Design review of a minibinder against a SigE family sigma factor

Target, a SigE family RNA polymerase sigma factor from Actinomycetota (possibly one domain of it): MNSERDARFHDFVLARRAGLVRTATLLTAGDAHLAEDLVQSTLTKLYVAWPAFQRADNPDGYLRRVLVNALTDERRRQWWRRERPTSDPPDRPIPAQPGPGEVDDRLRTALRELPPRMRAAVVFRYYYDLDVADTAEALGCSQGTVKSQTARALDQLRAALQPRPTEQRVTS

Starting minibinder, 77 residues: SEAERLADLERRLHDINDRLDDAADEDDRERYAEAARELSELLDEGAPLAQSDEGEALLLRFRGIDDSAREIIASRR

The site is rich in arginine and tryptophan, with target Arg65, Arg76, Arg77, Trp79, Trp80 and Arg117 on helices and Gly140 in a loop. In the starting design, which is the first running best, binder helix 1 meets target Gly140, Arg117, Arg76 and Trp79. Helix 2 lies against the tryptophans, and helix 3 runs from target Arg65 to Trp80. All structures and binding outcomes here are computed predictions, not measurements.

1. The first mutant is Asp28Glu+Ile73Val, and the predicted call is reduced binding. In the running best, binder loop residue Asp28 grazes target Trp79, and Ile73 on helix 3 rests on target Trp80. The mutant has no reliable bound structure. The shorter valine may cover the tryptophan less well, but the two mutations cannot be judged separately.

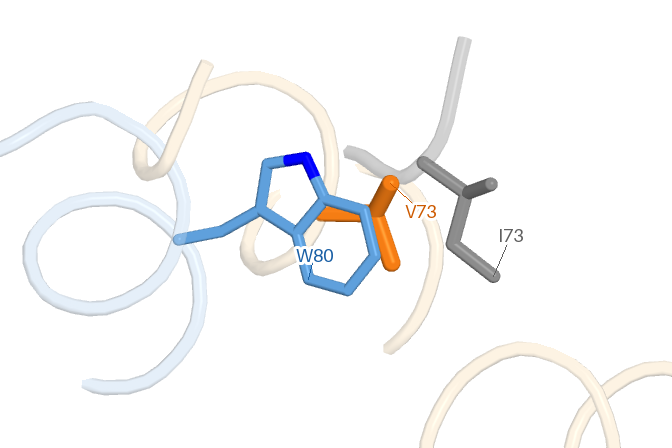
Ile73Val beside target Trp80, with the mutant laid onto the earlier design's pose, the old side chain in gray, the new in orange and target residues in blue. Each close-up shows one of several predicted models, with close polar atoms joined by dashes; the description keeps to bonds found in a majority of the models.

2. Once Asp25Arg is in the sequence, affinity is predicted to be lower. Binder Asp25, on helix 1, has no lasting target contact, and the mutant cannot be placed with confidence. No lost contact explains the result, though adding positive charge near an arginine-rich surface is plausibly unfavorable.

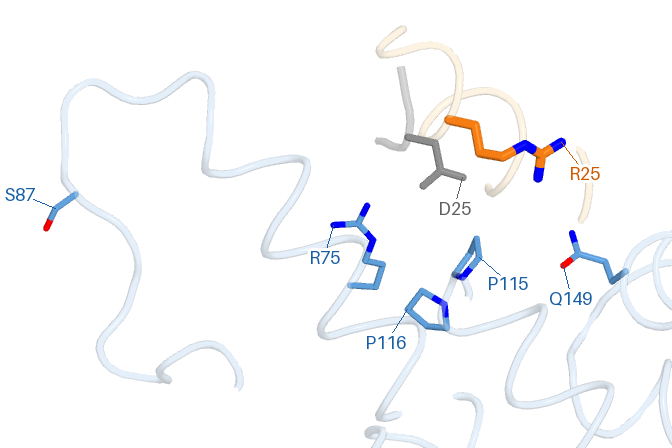
Asp25Arg with target Arg75, Ser87, Pro115, Pro116 and Gln149.

3. Carrying Tyr32Ile, the binder forms a weaker predicted interaction than the running best does. Tyr32, on binder helix 2, lies against target Arg76, Trp79 and Trp80, whereas the mutant finds no dependable pose. A smaller, branched side chain probably cannot replace the broad ring among these flat groups.

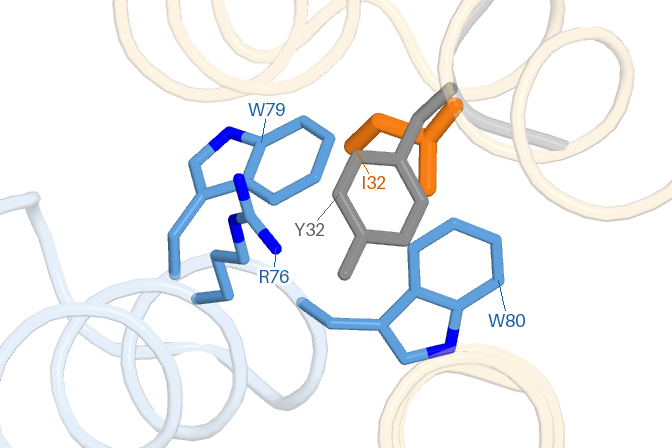
Tyr32Ile laid onto the earlier design's pose, with target Arg76, Trp79 and Trp80.

4. The Asp25Ile+Leu60Glu mutant is expected to be better able to bind the target. Neither original residue has a steady target contact. Ile25 on binder helix 1 now packs against target Pro115, while Glu60 on helix 3 remains unengaged and binder Asp22 loses its salt bridge to target Arg117. The new nonpolar contact is a plausible cause, but neither mutation is tested alone. Both are carried forward.

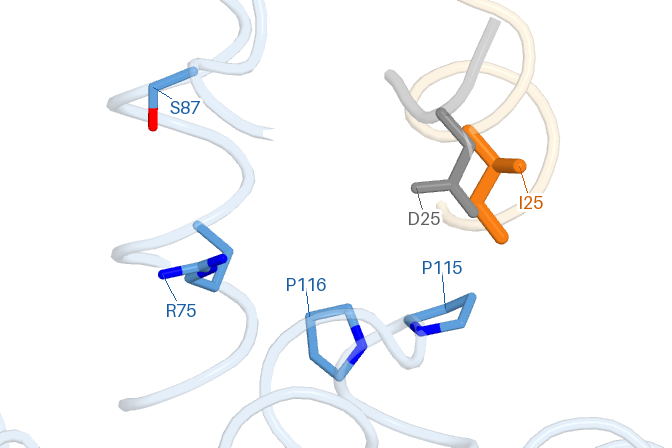
Asp25Ile with target Arg75, Ser87, Pro115 and Pro116.

5. For Asp21Asn, the predicted call is greatly reduced binding. Asp21, on binder helix 1, forms salt bridges with target Arg76 and Arg117, and the mutant yields no trustworthy complex. Asparagine has nearly the same size and shape but is neutral, which suggests that the negative charge is what matters here.

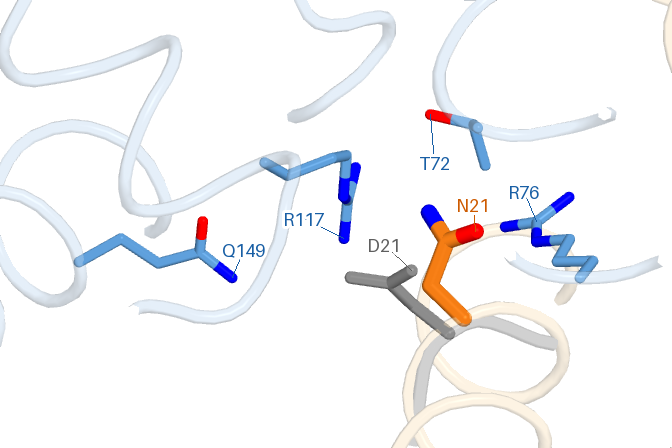
Asp21Asn laid onto the earlier design's pose, with target Thr72, Arg76, Arg117 and Gln149.

6. With Ala69Asn in place, computed affinity is higher. Ala69, on binder helix 3, makes no persistent contact, and the asparagine only brushes target Arg76. A polar amide may suit the surroundings of that arginine, but so light a touch does not really explain the gain. Asn69 joins the running best.

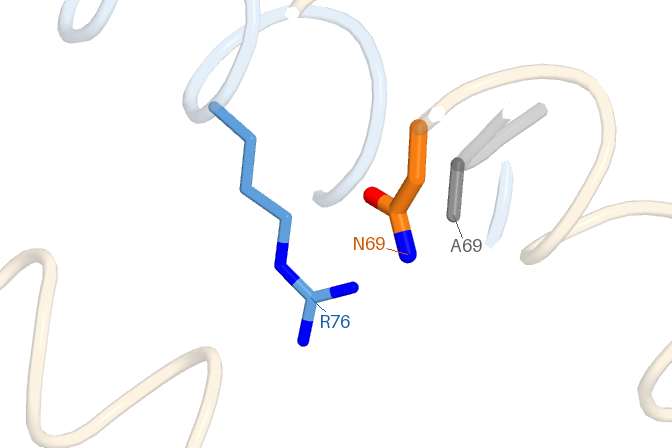
Ala69Asn beside target Arg76.

7. Carrying Asp27Phe, the binder is predicted to interact far more weakly than the running best. Asp27, in the loop after binder helix 1, hydrogen-bonds to target Trp79, while the mutant's placement is uncertain. Phenylalanine lacks the oxygen atoms for that bond, and its bulk may also fit poorly, even beside another aromatic ring.

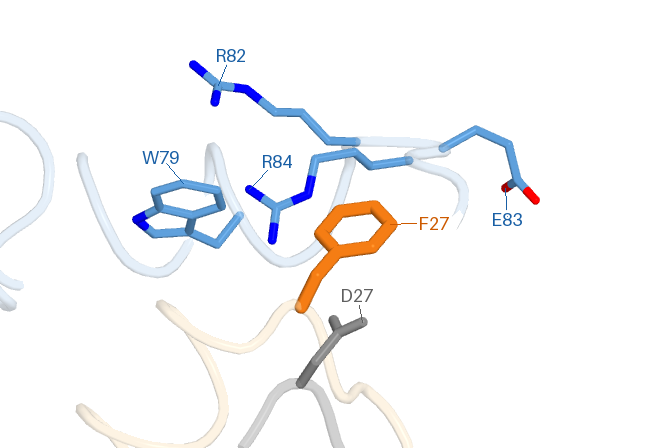
Asp27Phe with target Trp79, Arg82, Glu83 and Arg84.

8. The Asn69Asp mutant is expected to be much less able to bind. Asn69, on binder helix 3, lightly touches target Arg76, and with aspartate no reliable pose emerges. An acid near an arginine looks attractive, so the contacts do not explain this. One possibility is that the position is too sheltered from water for a charge, yet accepts neutral alanine or asparagine.

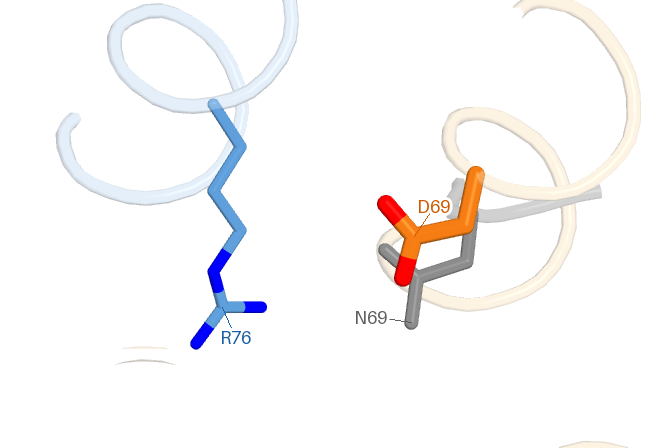
Asn69Asp beside target Arg76.

9. Next is Ala24Ile+Arg61Pro, and the predicted call is greatly enhanced binding. On binder helix 1, Ile24 keeps alanine's contact with target Trp79 and also reaches Arg76. On helix 3, binder Arg61 sits against the like-charged target Arg65. Proline removes that charge, packs against target Tyr62 and Arg65, and hydrogen-bonds through its backbone to target Asn69. Binder Phe62 now meets target Arg65, and binder Asn17 replaces His14 in bonding to the backbone of target Gly140. The Asn17 backbone bond to target Arg76 and the Ile25 contact with target Pro115 are lost. Fuller packing and less repulsion may both contribute, and both mutations are carried forward.

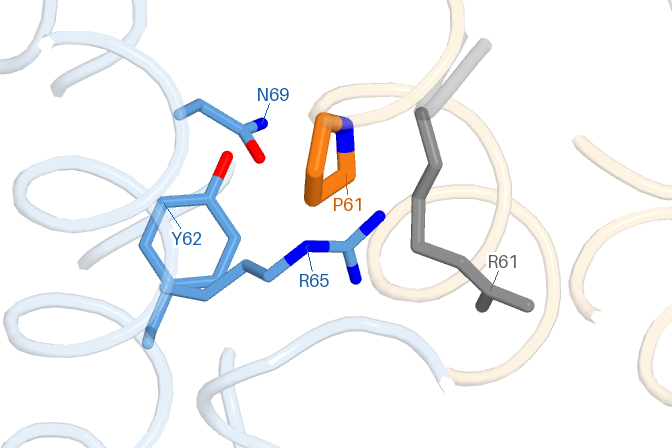
Arg61Pro with target Tyr62, Arg65 and Asn69.

10. Once Ile24Ala is in the sequence, predicted affinity is lower. Alanine on binder helix 1 still touches target Trp79 but no longer reaches Arg76, and binder Phe62 loses contact with target Arg65. This reversion isolates a contribution from Ile24, probably through its larger packing surface. The loss is smaller than the preceding gain, which suggests that Pro61 helps too.

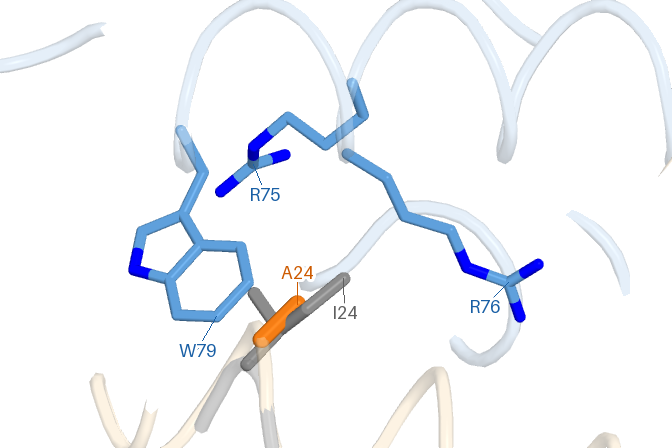
Ile24Ala with target Arg75, Arg76 and Trp79.

11. Carrying His14Leu+Arg29Ile, the binder forms a weaker modelled interaction than the running best does. Leu14 on helix 1 keeps histidine's packing against target Gly140 and Cys141. Ile29 on helix 2 stays against target Trp79 and Trp80 but gives up arginine's hydrogen bonds to the backbone of target Trp80 and Arg82. Binder Leu20 packing and the Asp21 salt bridge to target Arg76 also disappear, as does Ser68 packing against target Asp73. These losses may outweigh removing a like charge near target Arg82, though neither mutation is isolated.

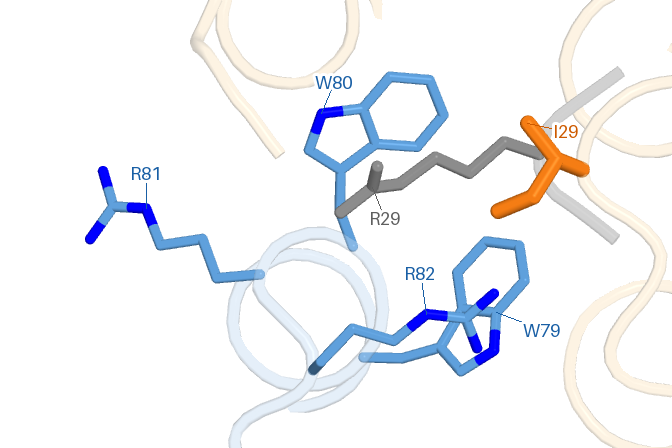
Arg29Ile with target Trp79, Trp80, Arg81 and Arg82.

12. Asp27Glu+Phe62Gln is expected to leave the binder far less able to bind. In the running best, loop residue Asp27 hydrogen-bonds to target Trp79 and forms salt bridges with target Arg82 and Arg84, while Phe62 on helix 3 leans on target Arg65. The mutant has no convincing bound arrangement. Glutamate may be too long for the loop's network, glutamine may pack less well than a ring, or both.

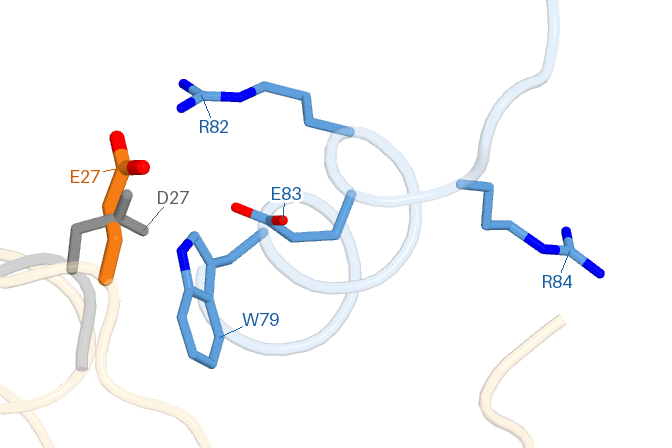
Asp27Glu with target Trp79, Arg82, Glu83 and Arg84.

13. For Asp21Ile+Ile65Val, the prediction is sharply reduced binding. Ile21 on binder helix 1 still touches target Arg117 but cannot form aspartate's salt bridges to it or to Arg76. On helix 3, Ile65 packs against target Asn69, whereas valine only skims that residue and target Arg76. Binder Asp18 gains hydrogen bonds to target Ser142, but the Asn17 bond and Leu20 packing to target Arg76 go, along with Ser68 packing against target Asp73. The missing charge is a likely cause given Asp21Asn, although Val65 may add to the loss.

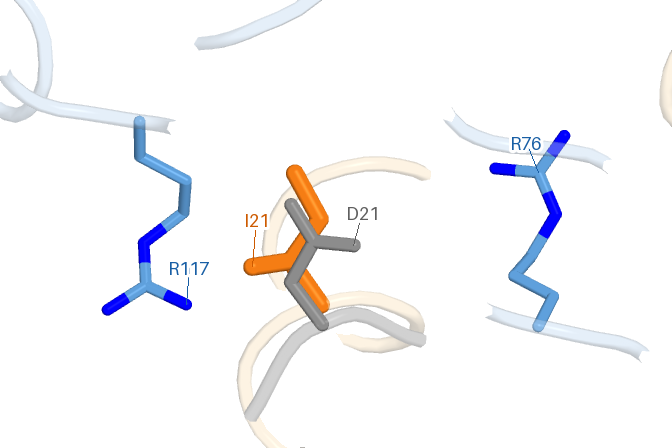
Asp21Ile with target Arg76 and Arg117.

14. With Ile24Glu+Ile25Met in binder helix 1, predicted affinity is about unchanged. Glu24 retains the packing against target Arg76 and Trp79 and adds salt bridges to target Arg75 and Arg76. Met25 reaches target Pro115 and Met118, where isoleucine only grazes Arg75, and binder Arg29 gains a bond to the backbone of target Trp79. However, target Arg76 loses its hydrogen bond from binder Asn17, its packing with Leu20 and its salt bridge with Asp21. Gains and losses appear to cancel, and the running best stays as it is.

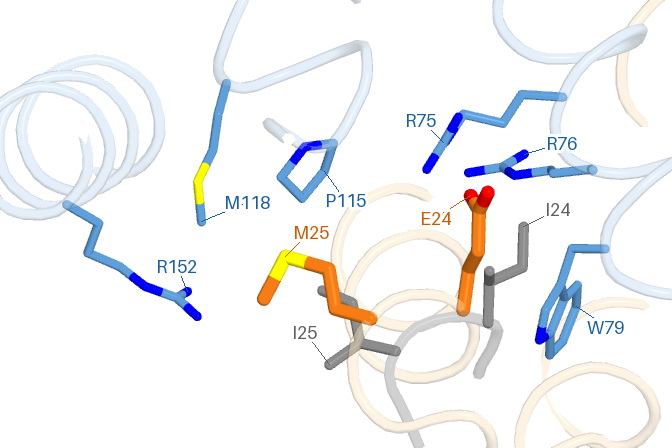
Ile24Glu+Ile25Met with target Arg75, Arg76, Trp79, Pro115, Met118 and Arg152.

15. Carrying His14Val+Tyr32Phe, the binder is predicted to hold the target more weakly than the running best does. Val14 on helix 1 keeps the contacts with target Gly140 and Cys141 and adds Ser142. Phe32 on helix 2 meets target Arg76, Trp79 and Trp80 just as tyrosine does. The contacts do not explain the decline, which could stem from losing the histidine ring, the tyrosine hydroxyl or both.

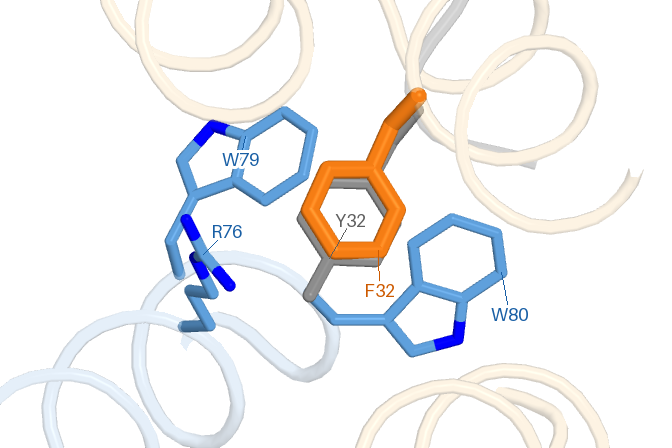
Tyr32Phe with target Arg76, Trp79 and Trp80.

16. The Phe62Ile+Glu71Arg mutant is expected to bind far less well. Both positions lie on binder helix 3. Ile62 loses phenylalanine's contact with target Arg65, and Arg71 puts a like charge beside target Arg77 in place of a salt bridge. Binder Pro61 and Ile65 lose their respective bond and packing to target Asn69, and binder Asp18 its bond to target Thr145. Repulsion and poorer packing may together loosen helix 3, in unknown shares.

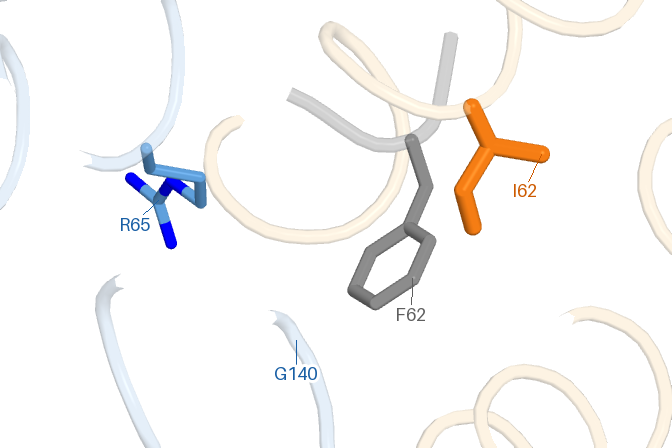
Phe62Ile with target Arg65 and Gly140.

17. For Asp18Leu+Asp21Glu, the predicted call is a large reduction in binding. On binder helix 1, Leu18 trades a salt bridge to target Arg117 and a hydrogen bond to Thr145 for glancing contact with target Gln149 and Arg152. Glu21 still pairs with target Arg117 but no longer with Arg76. The binder's own Arg76 gains contact with target Trp80, while binder Asn17 loses its bond to target Gly140, and Leu20 and Pro61 their packing against target Arg76 and Arg65, respectively. Acid length may matter as well as charge, but the mutations are not separated.

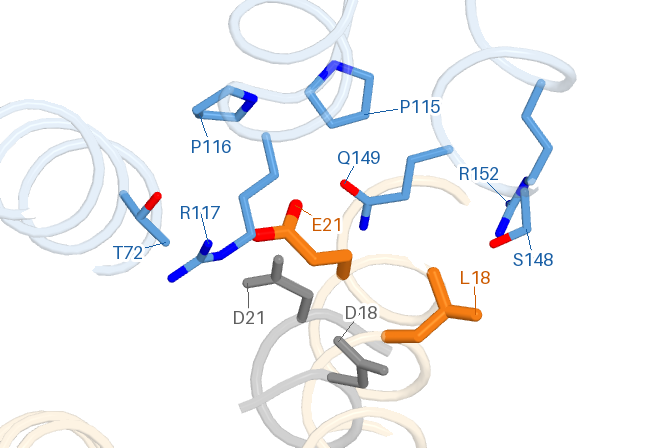
Asp18Leu+Asp21Glu with target residues including Thr72, Arg117, Gln149 and Arg152.

18. Once Glu10Arg is in the sequence, computed affinity is lower. Glu10, on binder helix 1, has no stable target contact. Arginine forms a salt bridge with target Glu137, and binder His14 gains a hydrogen bond to the backbone of target Cys141. These additions do not account for the decline, though a less negative binder may be a poorer match for this basic site.

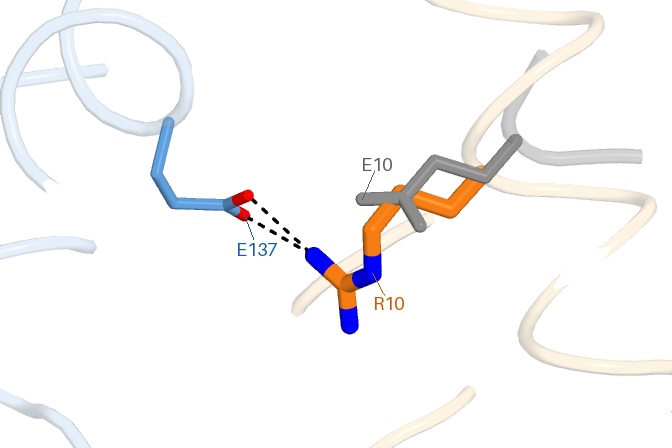
Glu10Arg beside target Glu137.

The best design overall is mutant 9, which carries Ala24Ile+Asp25Ile+Leu60Glu+Arg61Pro+Ala69Asn relative to the start. It is predicted to bind far better than the starting design, with a confidently modelled interface.

Final sequence: SEAERLADLERRLHDINDRLDDAIIEDDRERYAEAARELSELLDEGAPLAQSDEGEALLEPFRGIDDSNREIIASRR

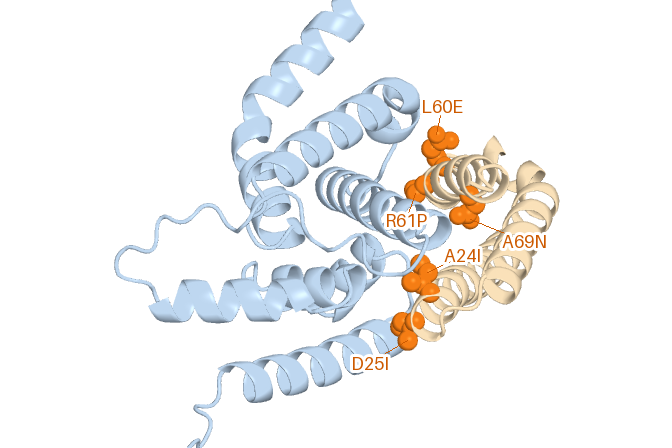
The whole final complex, with the target in pale blue, the binder in pale orange and the side chains that differ from the start as orange spheres.

The predictions favor a binder that meets the target's arginines with well-placed acids. The clearest case is binder Asp21, paired with target Arg76 and Arg117, followed by Asp27 at target Trp79, Arg82 and Arg84. Binder Asp18 and Glu71 also look worth keeping, though their evidence comes only from double mutants.

For packing, the predictions favor tyrosine at binder position 32 and a side chain larger than alanine at 24, both against target Arg76 and Trp79. Isoleucine serves at 24, and glutamate does about as well when accompanied by Met25. Neutral asparagine is preferred at binder position 69. With less certainty, paired mutations support a nonpolar residue at binder position 25, Pro61 and Phe62 against target Arg65, and retaining binder His14, Arg29, Ile65 and Ile73.

The predictions disfavor removing the charge of binder Asp21, putting phenylalanine at 27, replacing the ring at 32 with isoleucine, and introducing arginine at 10, 25 and probably 71. They also disfavor aspartate at 69, so an acid needs a suitable position as well as a nearby target arginine.